The target is a DUF2294 family protein from Chloroflexota.

Target sequence: MAQLQIVYLLRPGTQEQWRRLYQEVAESRREQFEESCRHMGITQVQVRLVQMLHSDLMLMTLHTREPQKTLQELASAERPFERWLRAQLQGLLGWNVQDVVTGLLDSQGDLIFTWSPKM

Starting binder sequence: SAEEDDRDARRLIRDLERLVERVRRKDEAGRQVGQSELNAFYRYTLRAERLLGKVLPRNMRRINELLIQFADIARGQMDRN

Structure prediction before any mutation:
Amino acid sequence: MAQLQIVYLLRPGTQEQWRRLYQEVAESRREQFEESCRHMGITQVQVRLVQMLHSDLMLMTLHTREPQKTLQELASAERPFERWLRAQLQGLLGWNVQDVVTGLLDSQGDLIFTWSPKM
Amino acid sequence: SAEEDDRDARRLIRDLERLVERVRRKDEAGRQVGQSELNAFYRYTLRAERLLGKVLPRNMRRINELLIQFADIARGQMDRN
């Protein structure tokens, strides 16, 4: 089991919008989200809003059995839910979210060892 | 110890200087700050928080200056999109 960690720098004053977004994902869009996770091989997702000294960050951790497949699916995701979520993230971040995911694929090294007691 | 904390601060300053230089070069080349830089920024900010109040003020001022420089570059990219 591998963990993919994605970090975003938040725009000031957007924390409540981020909380509402993931509340919607967990409630009214839960089935669409769960289907996307199954398709991508994602077994657990954690999202944290972190207040730091000079910035606020969003920290997203994806647990997956197949990290390379998960990254490829994230980069190529075109289902309606995935397009909707990407649009929400782009509106909040102001960055091209797809370029960030592609950059992760290009910078991902070979995982040669991992261990987790929760498996 | 206070000596170990100041050594950690000097090490963090060098790490931050390398990070800021890298992202400044990327920005000048029209490239976006990537996940490797954002993850490093997160880890370095955590190190900075642990050192707060424990190191020489000039070292803490330099650390804060570098963190702000990173955030300004990344925020500038956000505003251009």

All structures and binding effects described here come from computation, not from experiment.

## Round 1: N64E

The mutation N64E reduces predicted binding. In the starting design, N64 on binder helix 3 lies against target H54 and hydrogen bonds to it. Glutamate is longer and negatively charged, which may suit this site poorly, but the variant cannot be placed reliably, so its contacts are unknown. The starting design remains the current lead.

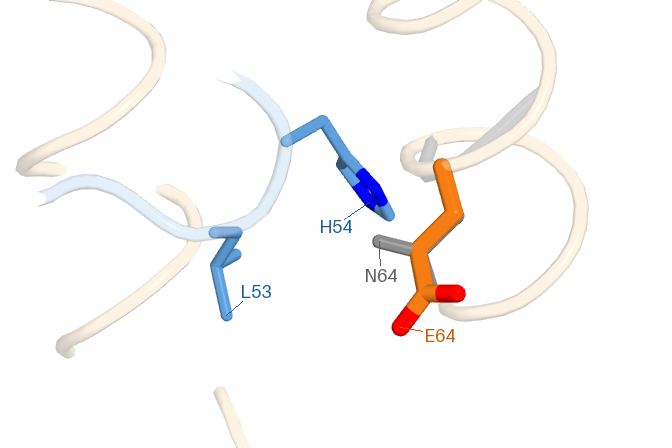
N64E overlaid on the earlier pose near target L53 and H54, with the old side chain in gray, the new one in orange and target residues in blue. In every panel, a dashed line is a polar contact in that particular model; only those that persist from model to model count as bonds in the text.

## Round 2: E49T/L67F

With E49T/L67F, computed binding goes down. E49 on binder helix 2 originally rests against target L53, and L67 on helix 3 against target H54. Shortening one side chain and enlarging the other may spoil the fit around this target loop, although there is no dependable model to confirm it. Neither mutation is kept.

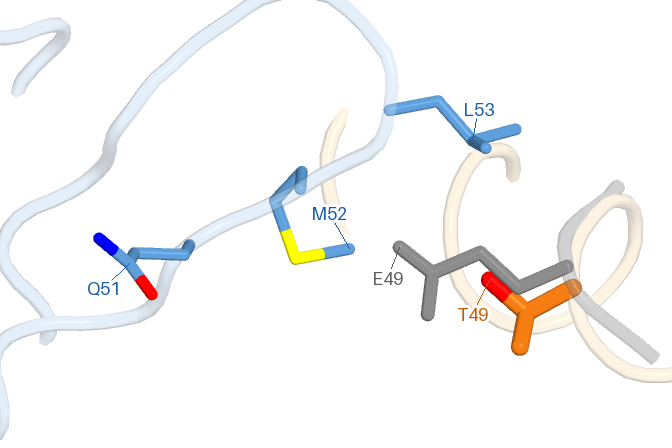
E49T overlaid on the earlier pose, beside target Q51, M52 and L53.

## Round 3: N81D

N81D leaves predicted binding essentially unchanged. The binder's terminal asparagine contacts target G94 and hydrogen bonds to its backbone, whereas aspartate only grazes target W95. Binder M78 also loses contact with target L93. These interactions apparently contribute little, and the current lead stands.

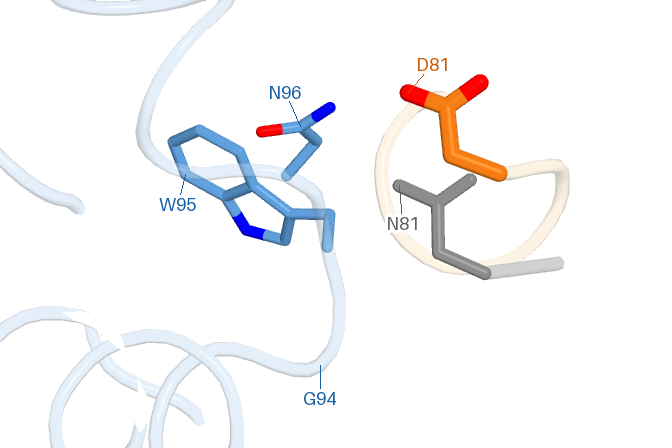
N81D with target G94, W95 and N96.

## Round 4: N39H/R75Y

The pair N39H/R75Y is expected to enhance affinity greatly. Both original side chains make only glancing contact. On helix 2, H39 now packs against target Q5 and V7 and hydrogen bonds to the Q5 backbone. On helix 3, Y75 covers target L9 and P12 and bonds to the backbone of target L10. A salt bridge also forms between binder D79 and target R11.

The rings plausibly help by combining surface coverage with polar contacts, but their contributions cannot be separated here. This variant becomes the current lead.

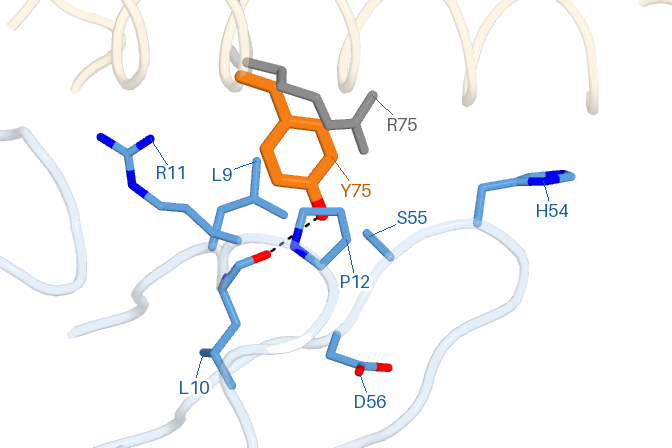
R75Y among target L9 to P12 and H54 to D56.

## Round 5: A71L

Predicted binding is improved by A71L. Alanine at this helix 3 position makes no lasting contact, while leucine reaches target L9, H54 and S55. Binder V33 also settles against target W95. The larger hydrophobic side chain probably fills space that a methyl group leaves empty. L71 is carried forward.

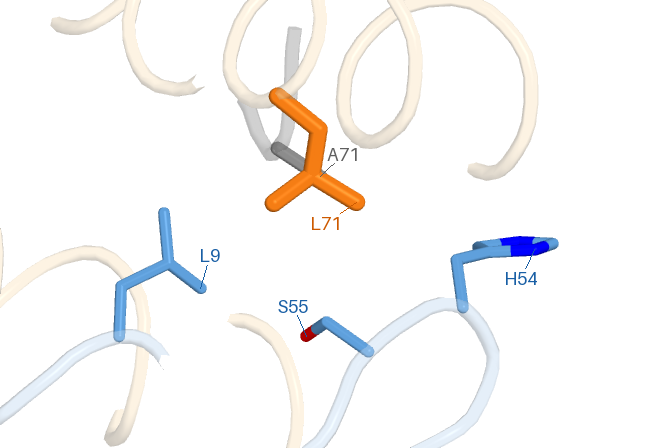
A71L with target L9, H54 and S55.

## Round 6: H39Q/L71A/Y75R

Computed binding falls with H39Q/L71A/Y75R. Q39 still touches target V7 and bonds to the target Q5 backbone, but A71 and R75 give up most of the packing around target L9, P12 and H54. Binder V33 also leaves target W95. Lost packing is a likely cause, consistent with round 5, and the current lead is retained.

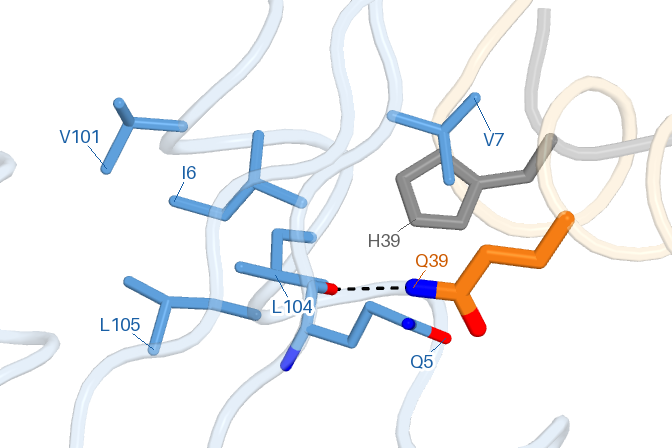
H39Q near target Q5, I6 and V7.

## Round 7: E49W/D79V

E49W/D79V sharply reduces predicted binding. In the current lead, E49 lies against target L53 and hydrogen bonds to its backbone, while D79 on helix 3 only brushes target R11. Tryptophan cannot accept that bond as glutamate does, and valine removes a charge near the arginine. Without a reliable pose, either explanation is tentative. The pair is dropped.

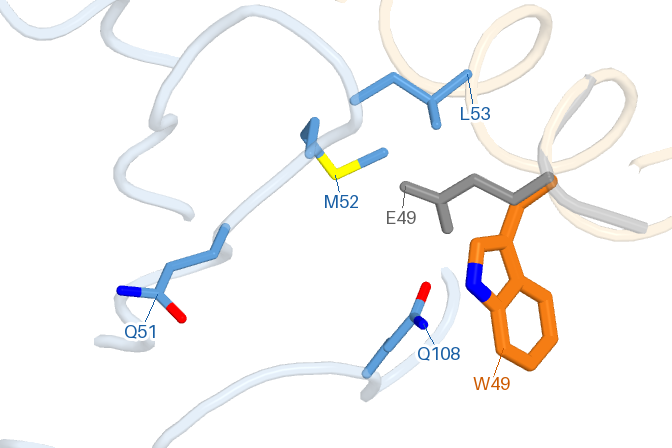
E49W overlaid on the earlier pose, near target Q51, M52, L53 and Q108.

## Round 8: F41Y/E49N/Y75E

The combination F41Y/E49N/Y75E is expected to reduce affinity. On helix 2, Y41 keeps phenylalanine's contact with target L57 and adds a hydrogen bond to target S55. Binder Q35 also gains a backbone hydrogen bond with target D99. However, N49 hardly reaches target L53, and E75 loses tyrosine's packing and its bond to target L10. The losses seem to outweigh the gains, and the variant is set aside.

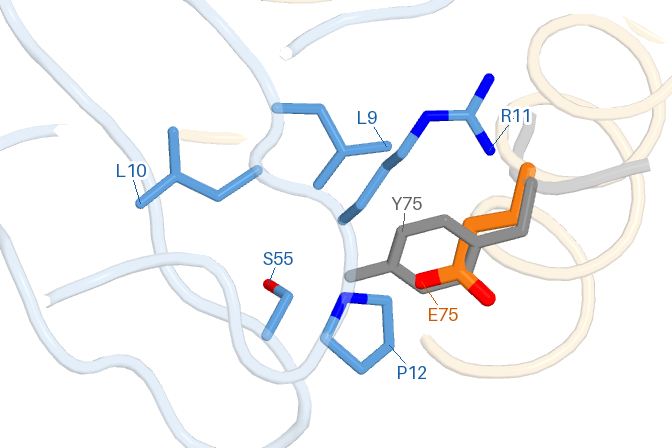
Y75E with target L9 to P12 and S55.

## Round 9: Q35D

Computed binding drops steeply with Q35D. Glutamine on helix 2 lies along target I6 and V7 and hydrogen bonds to the V7 backbone. Aspartate is shorter, charged and has no side-chain donor, so it may be unable to pair with this strand, although the variant's pose is uncertain. Q35 stays.

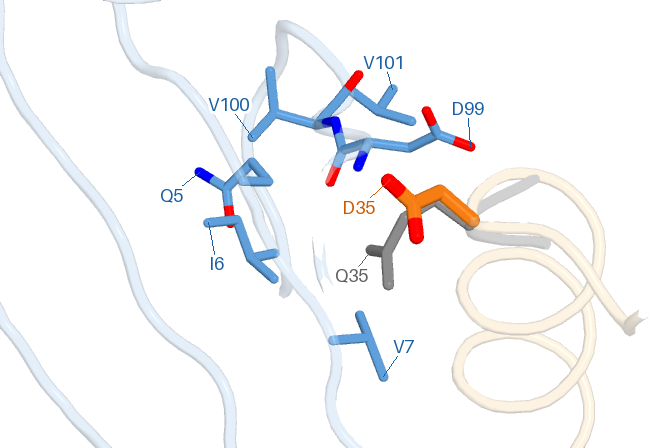
Q35D overlaid on the earlier pose, near target Q5 to V7 and D99 to V101.

## Round 10: H39Q/N64E

With H39Q/N64E, predicted binding is greatly reduced. The binder adopts a different pose, in which E64 hydrogen bonds to the backbone of target L53, H54 and S55, while Q39 loses histidine's packing against target Q5 and V7. New bonds at one site evidently need not compensate for a rearranged interface. The current lead is unchanged.

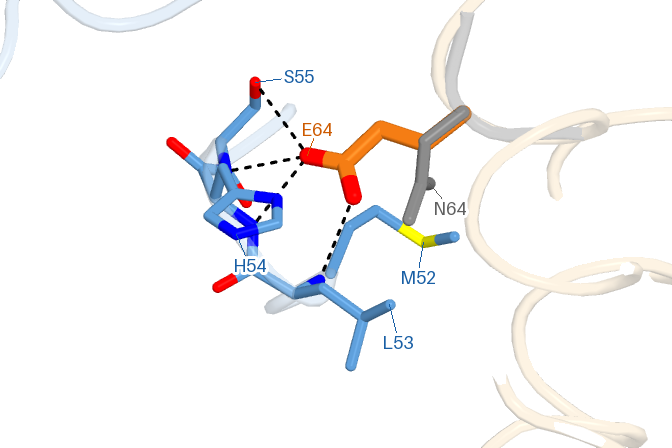
N64E beside target M52 to S55, with the old binder overlaid on the new pose.

## Round 11: L46S/N64H

L46S/N64H has no appreciable effect on computed binding. Serine on helix 2 gives up most of leucine's contact with target M52. H64 preserves the packing and hydrogen bond with target H54 and also reaches target L53. Both mutations may be neutral, or a gain may offset a loss. Neither is adopted.

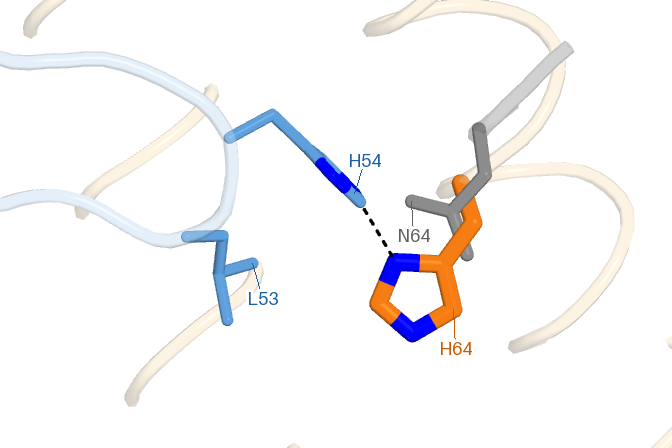
N64H with target L53 and H54.

## Round 12: L38S/L71H

For L38S/L71H, a large loss of affinity is predicted. S38 on helix 2 still contacts target V7 and W95, but offers them less nonpolar surface than leucine. H71 keeps target S55 and loses target L9 and H54. Polar replacements probably suit these greasy sites poorly, despite extra contacts by binder F41 and Y75. Both leucines stay.

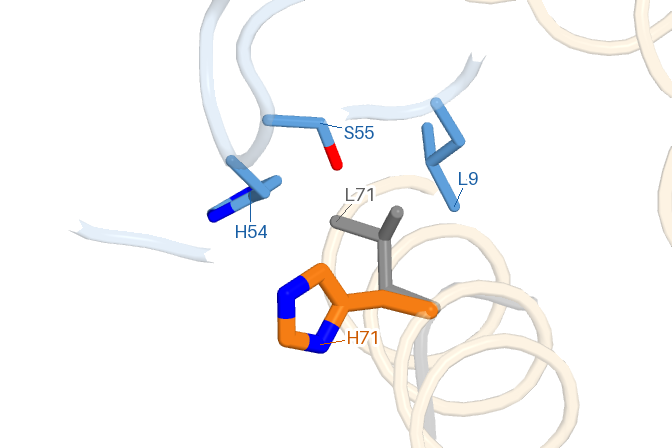
L71H with target L9, H54 and S55.

## Round 13: Y42R/I68T/M78Y

Predicted binding is reduced by Y42R/I68T/M78Y. On helix 2, Y42 spans target M52, L57 and L59, of which arginine retains only L57. On helix 3, T68 loses isoleucine's contact with target H54. Y78 bonds to the target L9 backbone, but lacks methionine's packing against target L9 and W95 and its backbone bond to target R11. Thinner hydrophobic coverage may explain the result, and the set is discarded.

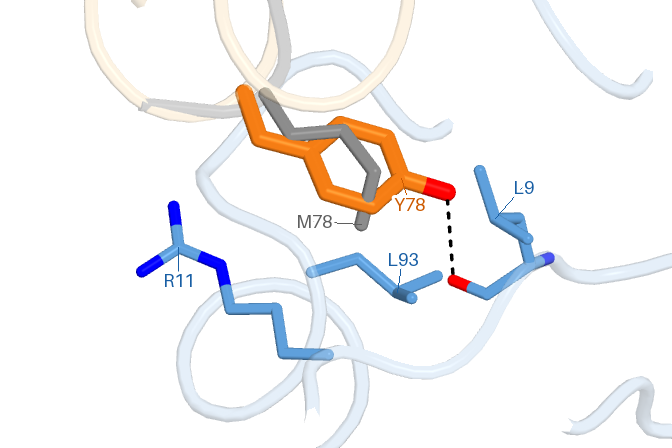
M78Y near target L9, R11 and L93, with the old binder overlaid on the new pose.

## Round 14: Y42I/L67I/M78R

Y42I/L67I/M78R sends computed binding far down. I42 exchanges target L59 for V7 and L105, and I67 still meets target H54. R78 loses target R11 but bonds to the target L9 backbone and packs among target L9, L93 and W95. The contacts alone do not explain so large a drop, though placing a charge in that hydrophobic patch may be costly. The current lead stands.

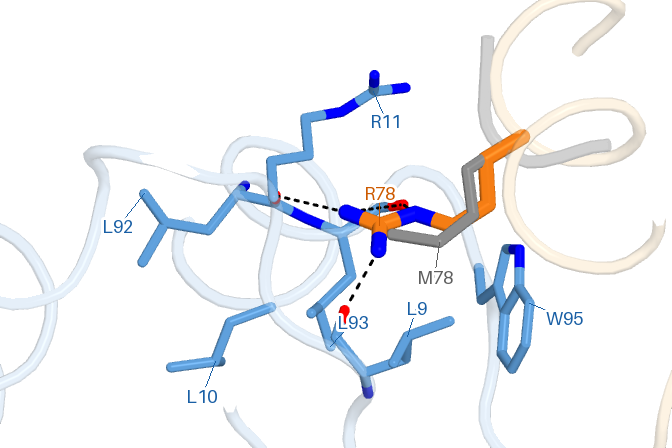
M78R with target L9 to R11, L92, L93 and W95.

## Round 15: N64E

Applied alone to the current lead, N64E is expected to reduce affinity severely. As in round 10, the pose changes, and glutamate bonds to the backbone of target L53 through S55 in place of asparagine's bond to H54. This mutation is therefore sufficient to shift the modelled binder, perhaps because its carboxylate is drawn to the loop's backbone NH groups. N64 is retained.

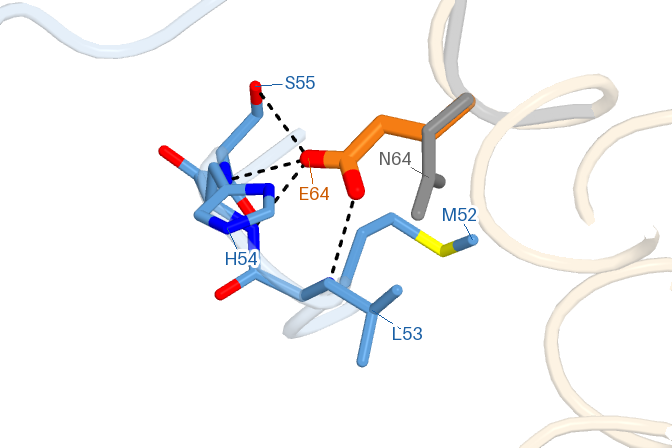
N64E near target M52 to S55, with the old binder superimposed on the new pose.

## Round 16: H39E

H39E strongly reduces predicted binding. Histidine sits against target Q5 and V7, whereas glutamate merely skims these residues and target L104. A flexible, charged side chain appears to be a poor substitute for a ring on this strand. H39 stays.

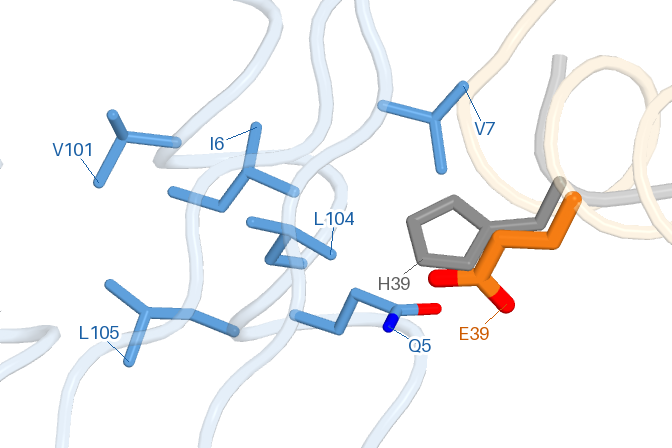
H39E with target Q5 to V7, V101, L104 and L105.

## Round 17: V33I/F41Y/Y75R

Computed binding goes up with V33I/F41Y/Y75R. In a binder loop, I33 maintains valine's contact with target W95. Y41 again rests on target L57 and adds a hydrogen bond to target S55. R75 gives up tyrosine's contacts with target L9, L10 and P12, bonding instead to the target H54 backbone.

No single mutation can be credited, but Y75 is evidently dispensable in this setting, and the result suggests that Y41 is not behind the loss in round 8. All three mutations enter the current lead.

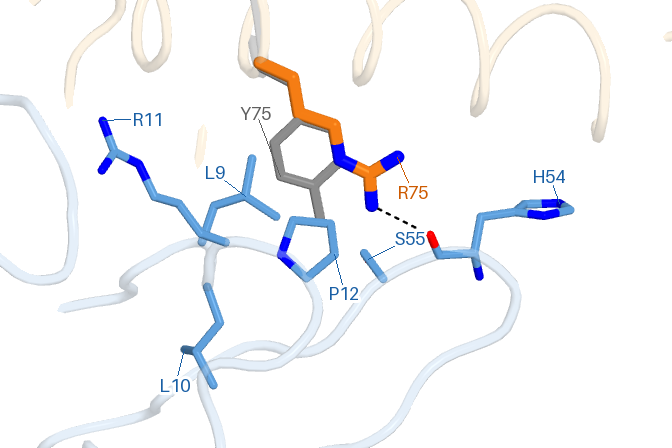
Y75R among target L9 to P12, H54 and S55.

## Round 18: T45Y

With T45Y, predicted binding is much reduced. Both side chains at this helix 2 position contact target M52, which binder Y41 now reaches too. However, binder L46 loses that methionine, and binder E49 loses its packing and hydrogen bond with target L53. The bulky ring probably pushes its neighbors off the target, and it is not kept.

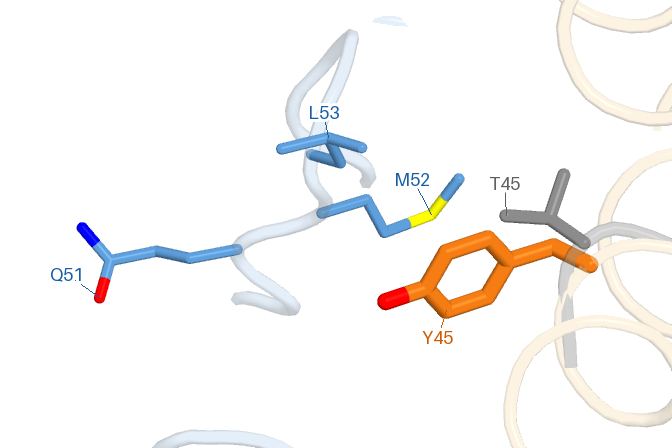
T45Y with target Q51, M52 and L53.

## What the target asks of a binder

The best design overall comes from round 17. It differs from the start by V33I/N39H/F41Y/A71L, with position 75 back at arginine. Its predicted binding is greatly improved, and its interface is modelled with confidence.

Final binder sequence: SAEEDDRDARRLIRDLERLVERVRRKDEAGRQIGQSELHAYYRYTLRAERLLGKVLPRNMRRINELLIQFLDIARGQMDRN

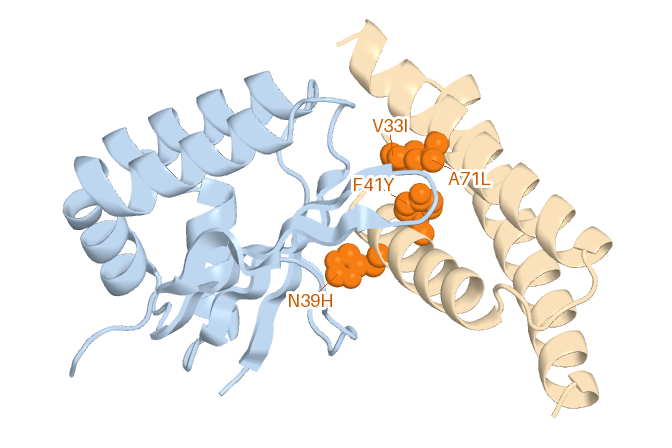
The final complex, with the target in pale blue, the binder in pale orange and side chains that differ from the start as orange spheres.

Along the target strand from Q5 to V7, the predictions favor side chains that both pack and hydrogen bond to the backbone, namely binder Q35 and H39. Beside target H54, they favor a neutral hydrogen-bonding residue at binder position 64, asparagine or possibly histidine. An acidic replacement at any of these three positions lowers computed binding on its own.

The predictions also favor hydrophobic coverage, most clearly by binder L71 between target L9 and H54. Combined mutations suggest keeping binder L38 against target V7, Y42 across target M52, L57 and L59, and M78 against target L9 and W95, and avoiding small polar or charged replacements there. With similar caution, they support binder Y41 for its bond to target S55, and E49 for its reach to the target L53 backbone.

Binder positions 75 and 81 allow some variation. Position 45 appears to need a small side chain such as threonine, since added bulk over target M52 comes at the expense of neighboring contacts.